User: The target is a cytoplasmic protein from Slackia.

Target sequence: MFSRFLESEHQARKDAVDQMVLDTHSRCIRNREALQHVDRCGCFYCLAIFDPQEIEEWIEDEGGDTALCPRCEIDSVLPESDEYPLTKDFLRRMYDHWF

Starting minibinder: GGYMKLVLLEIKKIGNTTYVYAEIEFDEREEMKEFQKLALKELYKTPEIMPSAVKIRNEKGKYIVALHLMAINYKITEEMIRELVEETEKELYQ

Computed backbone of the complex, before any changes:
């Protein structure tokens, strides 16, 4: 069973890198425009790093389209950015916080 | 029409943060896929809510959307989640 709430575990994660992780979540929403301008993206659920051209499925919306990961189909795709490191370690930190 | 059911809903508050975990169960894979999209599109309208929706197949072979919501300084109630699920169900089966 997924552990969703271990109070001490959540607190420790928030202490380490919480602000960047919190600030980064919005980058996986309505991200089609950003994804057109980068060579790499990563999913913080399955931890894959891949070419945005692999993305086949989108949540289409007037406010902007949101990618679904081509590997795990989750709305957790981060475009490459100067604001955060696109690495397996950072994606794992995102996973640990959000899942 | 088709069948879906909210089968798990947990809301926890820790400090100024509300966490929600919910599971919605479906008979058909395509219903699960469309529900994911419709629910997320609605949730994205509220910037205080940080949502993710995971697609799972359970031990009984049923299709599940697992919603993970987090909100800071913003209250999420059971009624709000039930309304989201109910309105999304109407859209899905219309």
């Amino acid at each position: 069973m997924f552990s969703r709430f271990l109070e001490s575990e959540h607190q420790a994660r928030k202490d380490a890198v919480d602000q960047m992780v919190l600030d980064t979540h919005s980058r996986c929403i309505r991200n089609r425009e950003a994804l057109q301008h980068v060579d790499r993206c990563g999913c913080f659920y399955c931890l894959a790093i891949f070419d945005p051209q692999e993305i086949e499925e989108w949540i289409e919306d007037e406010g902007g389209d949101t990618a679904l990961c081509p590997r795990c189909e989750i709305d957790s795709v981060l475009p490459e950015s100067d604001e955060y490191p696109l690495t397996k370690d950072f994606l794992r930190r995102m996973y640990d916080h959000w899942f | 029409g088709g069948y879906m059911k909210l089968v798990l809903l947990e809301i926890k508050k820790i400090g100024n943060t509300t966490y929600v975990y919910a599971e919605i169960e479906f008979d058909e894979r395509e219903e699960m896929k469309e529900f994911q999209k419709l629910a997320l599109k609605e949730l994205y309208k509220t910037p205080e809510i940080m949502p993710s929706a995971v697609k799972i197949r359970n031990e009984k072979g049923k299709y599940i959307v697992a919603l993970h919501l987090m909100a800071i300084n913003y209250k999420i109630t059971e009624e709000m989640i039930r309304e989201l699920v109910e309105e999304t169900e109407k859209e899905l089966y219309q």

Expert: All structures and outcomes here are computed predictions, with nothing measured in a lab.

User: What does E10S+M70R+I72R do to the binder?

Expert: Predicted binding is greatly reduced. In the baseline, binder Met70 rests against target Leu22, His97 and Trp98, and binder Ile72 also meets Leu22, while Glu10 makes no lasting contact. The mutant has no reliable placement, perhaps because two charged arginines suit this largely nonpolar patch poorly.

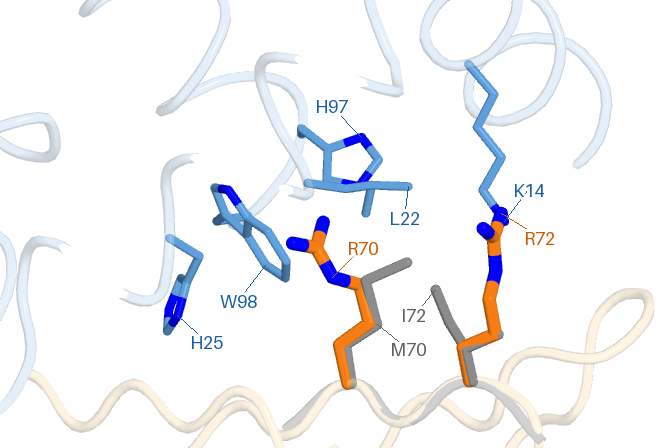
M70R and I72R overlaid on the baseline pose near target Leu22, His97 and Trp98, with old side chains gray, new ones orange and target residues blue. Each close-up shows one of several predicted models, with close polar atoms joined by dashes; the text goes by what most predictions agree on, which may be fewer bonds.

User: And E10N+L40V?

Expert: This is predicted to weaken binding sharply. Binder position 10 stays out of contact. Leu40, in the binder's first helix, lies against target Ile59 and Asp75, which the shorter valine only grazes. Lost reach is the likely cause.

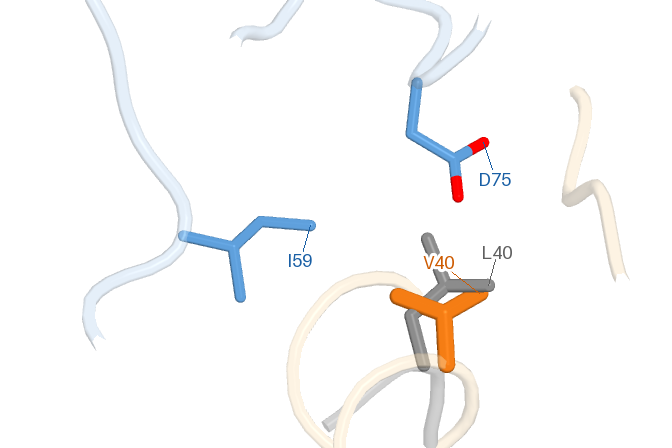
L40V beside target Ile59 and Asp75.

User: What about R29K+T88A?

Expert: It is expected to hurt badly. Binder Arg29 forms a salt bridge with target Glu73, whereas binder Thr88 has no regular partner. Lysine keeps the charge but may lack the reach and hydrogen-bonding geometry of arginine, though the mutant's position is too uncertain to tell.

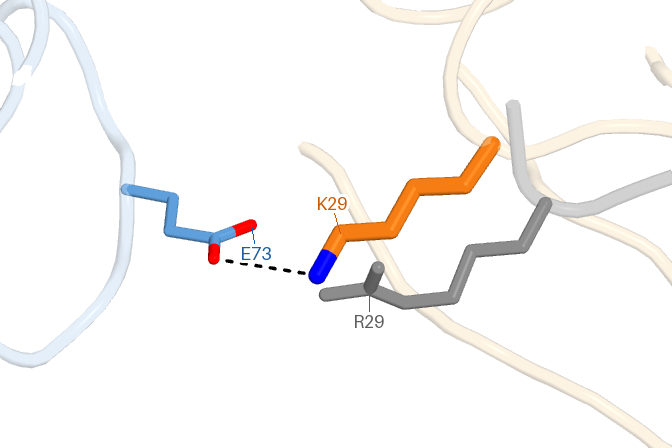
R29K beside target Glu73.

User: How does Y19V+K37F+V54I fare?

Expert: Predicted binding is much reduced, with no dependable pose. Binder Lys37 touches target Ile59 and pairs with Glu57, a salt bridge phenylalanine cannot make. Binder Val54 nestles among target Tyr45, Ile74 and Phe99, where isoleucine might be crowded. Binder Tyr19 has no stable contact to lose.

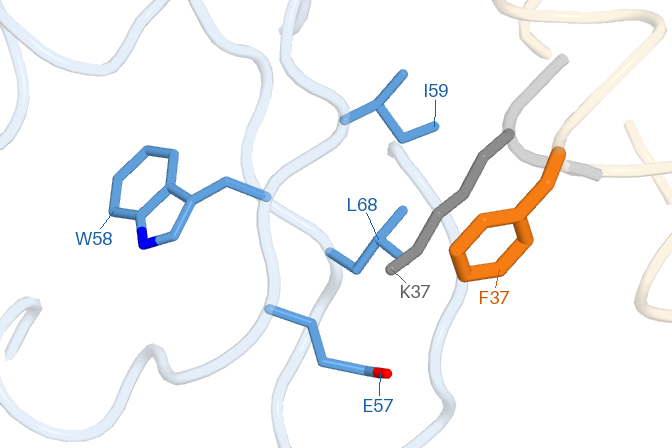
K37F near target Glu57, Trp58, Ile59 and Leu68.

User: What happens with Y21W+H68V+I72M?

Expert: It is predicted to weaken binding. In the binder's fourth strand, His68 leans on target Phe99, but valine merely brushes Trp98. Binder Met72 still meets target Leu22. New contacts, from binder Trp21 to target Phe5 and binder Ile14 to target Gln11, apparently fail to replace the lost packing between rings.

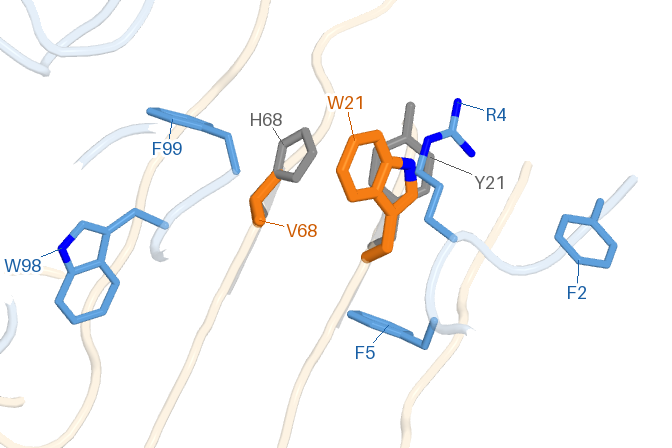
Y21W and H68V with target Phe5, Trp98 and Phe99.

User: And T17D+Y44R+K55I?

Expert: This is expected to hurt considerably. Binder Tyr44 sits against target Ile29 and Thr66 and hydrogen-bonds to Asp75; arginine keeps that packing and makes a salt bridge with Asp75. Binder Ile55 still touches target Glu73 but loses the lysine's salt bridge, while binder Lys33 gains one there. Position 17 remains unengaged. These exchanges do not clearly explain so large a drop.

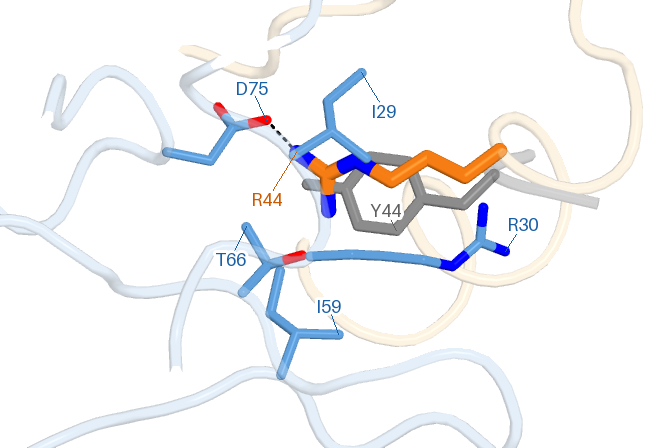
Y44R among target Ile29, Thr66 and Asp75.

User: What does K13Y+L40D do?

Expert: Predicted binding is improved, and this mutant becomes the baseline. The contacts offer no clear reason: binder position 13 has no steady partner, and Asp40 trades leucine's packing for a negative charge near target Asp75. Nearby, binder Gln36 moves its hydrogen bond from the target's Glu73 backbone to Asp75. Binder Lys37 packs against target Leu68 instead of Glu57, binder Lys41 gains target Ile59, and binder Ala53 loses its backbone bond to Asp75.

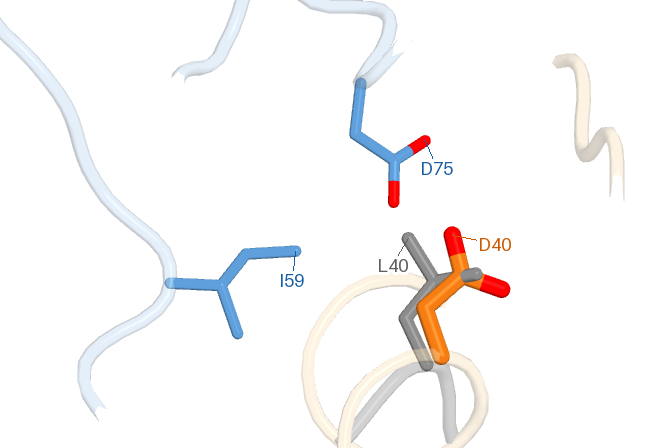
L40D beside target Ile59 and Asp75.

User: From there, what about D40L+K41G+S52G?

Expert: It is predicted to weaken binding greatly, leaving no trustworthy pose. Leu40 returns, but two contacting side chains go. Binder Lys41 lies against target Ile59 and Asp61, and binder Ser52 hydrogen-bonds to target His25 and touches Trp98 and Phe99. The flexible glycines may also loosen the first helix and third strand.

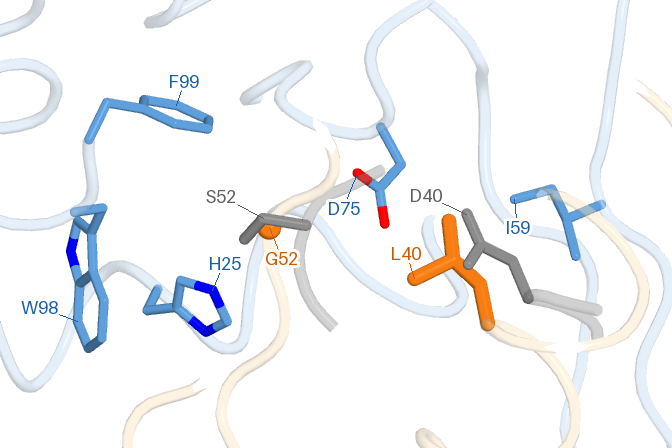
S52G and D40L with target His25, Ile59, Asp75 and Phe99.

User: And S52N+K55V+R57Q?

Expert: Predicted binding is sharply reduced. All three lie in the binder's third strand, where Arg57 has no lasting contact. Ser52 bonds to target His25, and binder Lys55 touches target Glu73 and bonds to its backbone. Valine's side chain cannot make that bond, but without a reliable pose the cause stays open.

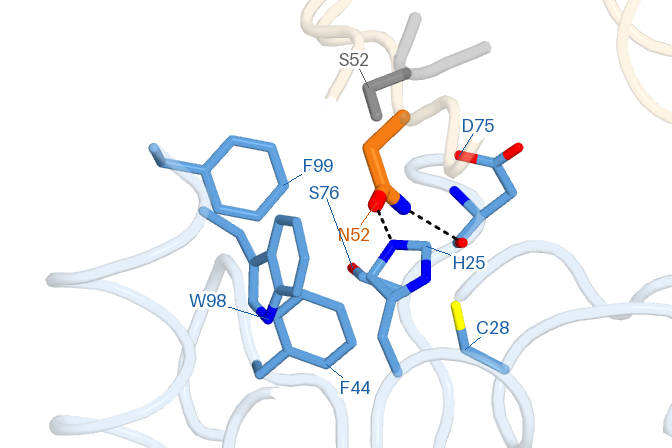
S52N near target His25, Phe44 and Asp75.

User: How about M50K+S52N?

Expert: This is also expected to hurt severely, and its placement is uncertain. Binder Met50 lies against target His25 and Trp98, which Ser52 also contacts. Changing both could disturb that shared patch, though their effects cannot be separated.

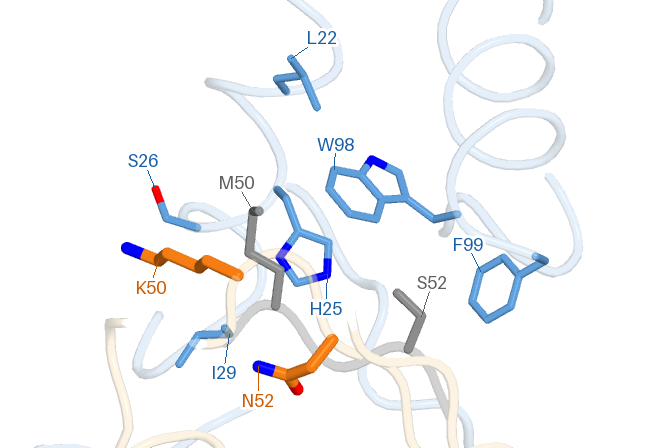
S52N and M50K overlaid on the baseline pose near target His25, Trp98 and Phe99.

User: What about M50Q+S52A?

Expert: Again predicted binding is greatly reduced, with no convincing pose. Alanine lacks the hydroxyl that bonds to target His25, and glutamine puts a more polar group than methionine by target Trp98. Either could contribute.

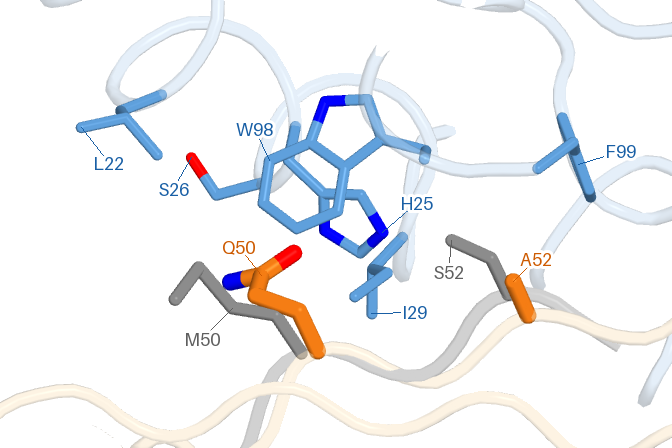
M50Q and S52A overlaid on the baseline pose near target His25 and Trp98.

User: What does D40L+S52N+I56F do?

Expert: It is predicted to strengthen binding greatly and becomes the baseline. Binder Leu40 regains target Ile59 and Asp75, removing the like-charge pairing. Binder Asn52 keeps target His25 and Phe99, gives up Trp98, reaches Phe44 and hydrogen-bonds to the Asp75 backbone, plausibly through its longer amide. Position 56 has no steady contact before or after.

Binder Gln36 returns to the target's Glu73 backbone, binder Ala53 bonds to Asp75 again, and binder Lys55 recovers its salt bridge. Binder Pro51 loses its backbone bond to His25, and binder Lys37 leaves target Leu68. Since Asn52 also appears in two poor mutants carrying Asp40, any benefit probably depends on its neighbours.

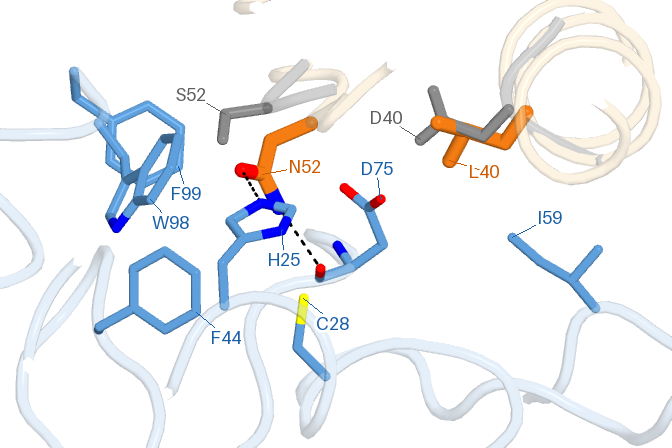
S52N and D40L with target His25, Phe44, Ile59 and Asp75.

User: On that baseline, how does M50K+R57Q+E83K fare?

Expert: Predicted binding is essentially unchanged, so the baseline stays. Binder Lys50 meets target His25 and Trp98 as methionine does, presumably through its long hydrocarbon stem, and binder positions 57 and 83 remain unengaged. M50K and R57Q are thus tolerated in this setting.

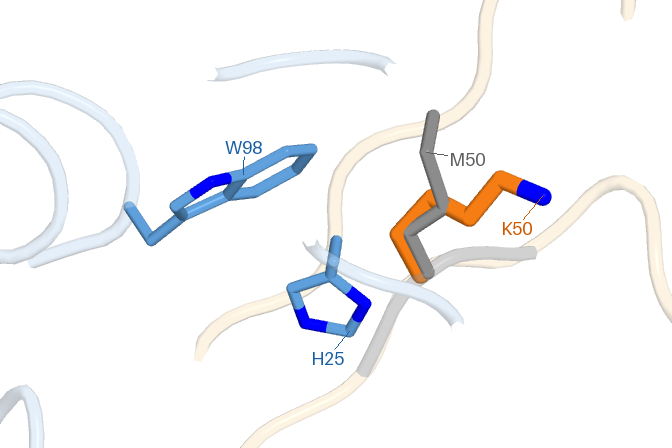
M50K beside target His25 and Trp98.

User: And N52T+A53S?

Expert: That pair is expected to hurt a great deal. Binder Thr52 keeps target Phe99 but bonds to the Trp98 backbone, abandoning His25, Phe44 and Asp75. Binder Ser53 bonds to Asp75 in place of alanine's backbone bond. The binder shifts and its Gln36 loses target Glu73, suggesting that this stretch of strand helps set the alignment.

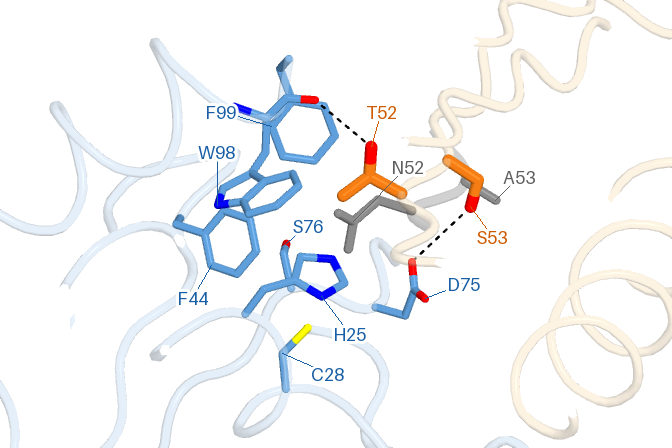
N52T and A53S near target His25, Asp75, Trp98 and Phe99.

User: What happens with K41R+N52S?

Expert: Predicted binding is reduced. Binder Arg41 touches target Asp61 just as lysine does. Binder Ser52 retains target His25 and Phe99 but misses Phe44 and the Asp75 backbone, although binder Pro51 regains its bond to His25. The shorter side chain at 52 is the likelier cause.

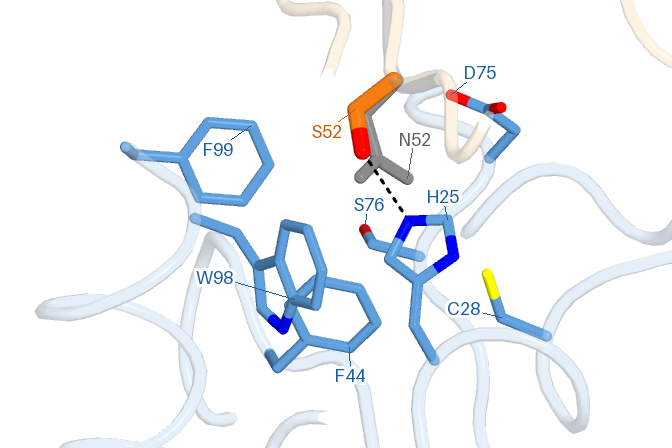
N52S near target His25, Phe44 and Asp75.

User: And M50D+M70F?

Expert: It is predicted to weaken binding substantially. The pose moves, with binder Asp50 leaving target His25 and Trp98 for a salt bridge with target Lys88. Binder Phe70 loses methionine's hold on target His97 and Trp98, and binder Ile72 comes off target Leu22. The new charge pair seems a poor exchange for that packing.

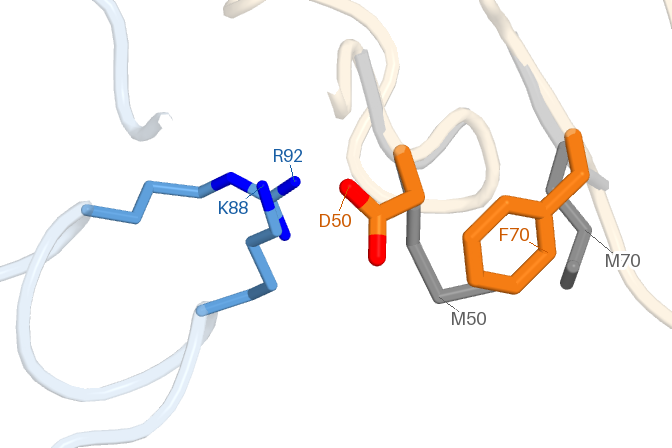
M50D and M70F with target Lys88 and Arg92, the baseline binder overlaid on the new pose.

User: Which design ranks highest, and what does this target want?

Expert: The best carries K13Y+S52N+I56F, with predicted binding greatly improved over the start.

Its sequence: GGYMKLVLLEIKYIGNTTYVYAEIEFDEREEMKEFQKLALKELYKTPEIMPNAVKFRNEKGKYIVALHLMAINYKITEEMIRELVEETEKELYQ

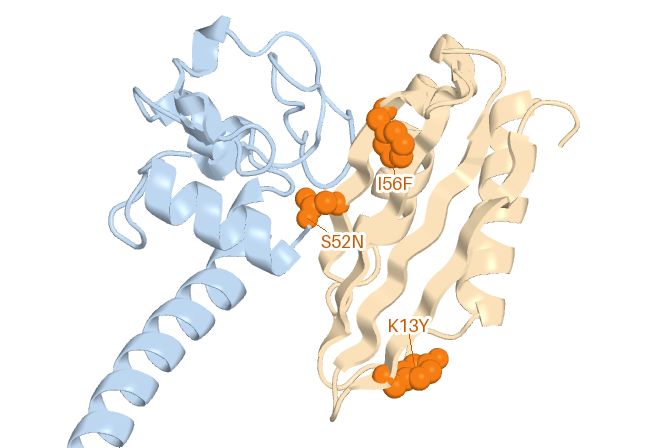
The final complex, with the target pale blue, the binder pale orange and side chains differing from the start as orange spheres.

Along the binder's first helix, the predictions favor Arg29 and Lys37 opposite target Glu73 and Glu57, leucine's reach at 40 toward target Ile59, and Tyr44 bonding to target Asp75. In the third strand, they favor Asn52, when accompanied by Leu40, linking target His25 and Asp75, along with small Ala53, nonpolar Val54 and positive Lys55. Position 50 accepts a long, flexible methionine or lysine. Binder His68, Met70 and Ile72 cover target Phe99, Trp98 and Leu22.

The predictions disfavor arginines at 70 and 72, valine at 40 or 68, glycines at 41 and 52, aspartate at 50, and losing the lysines that face the target's acidic loops. Each preference is inferred from mutations made in combination.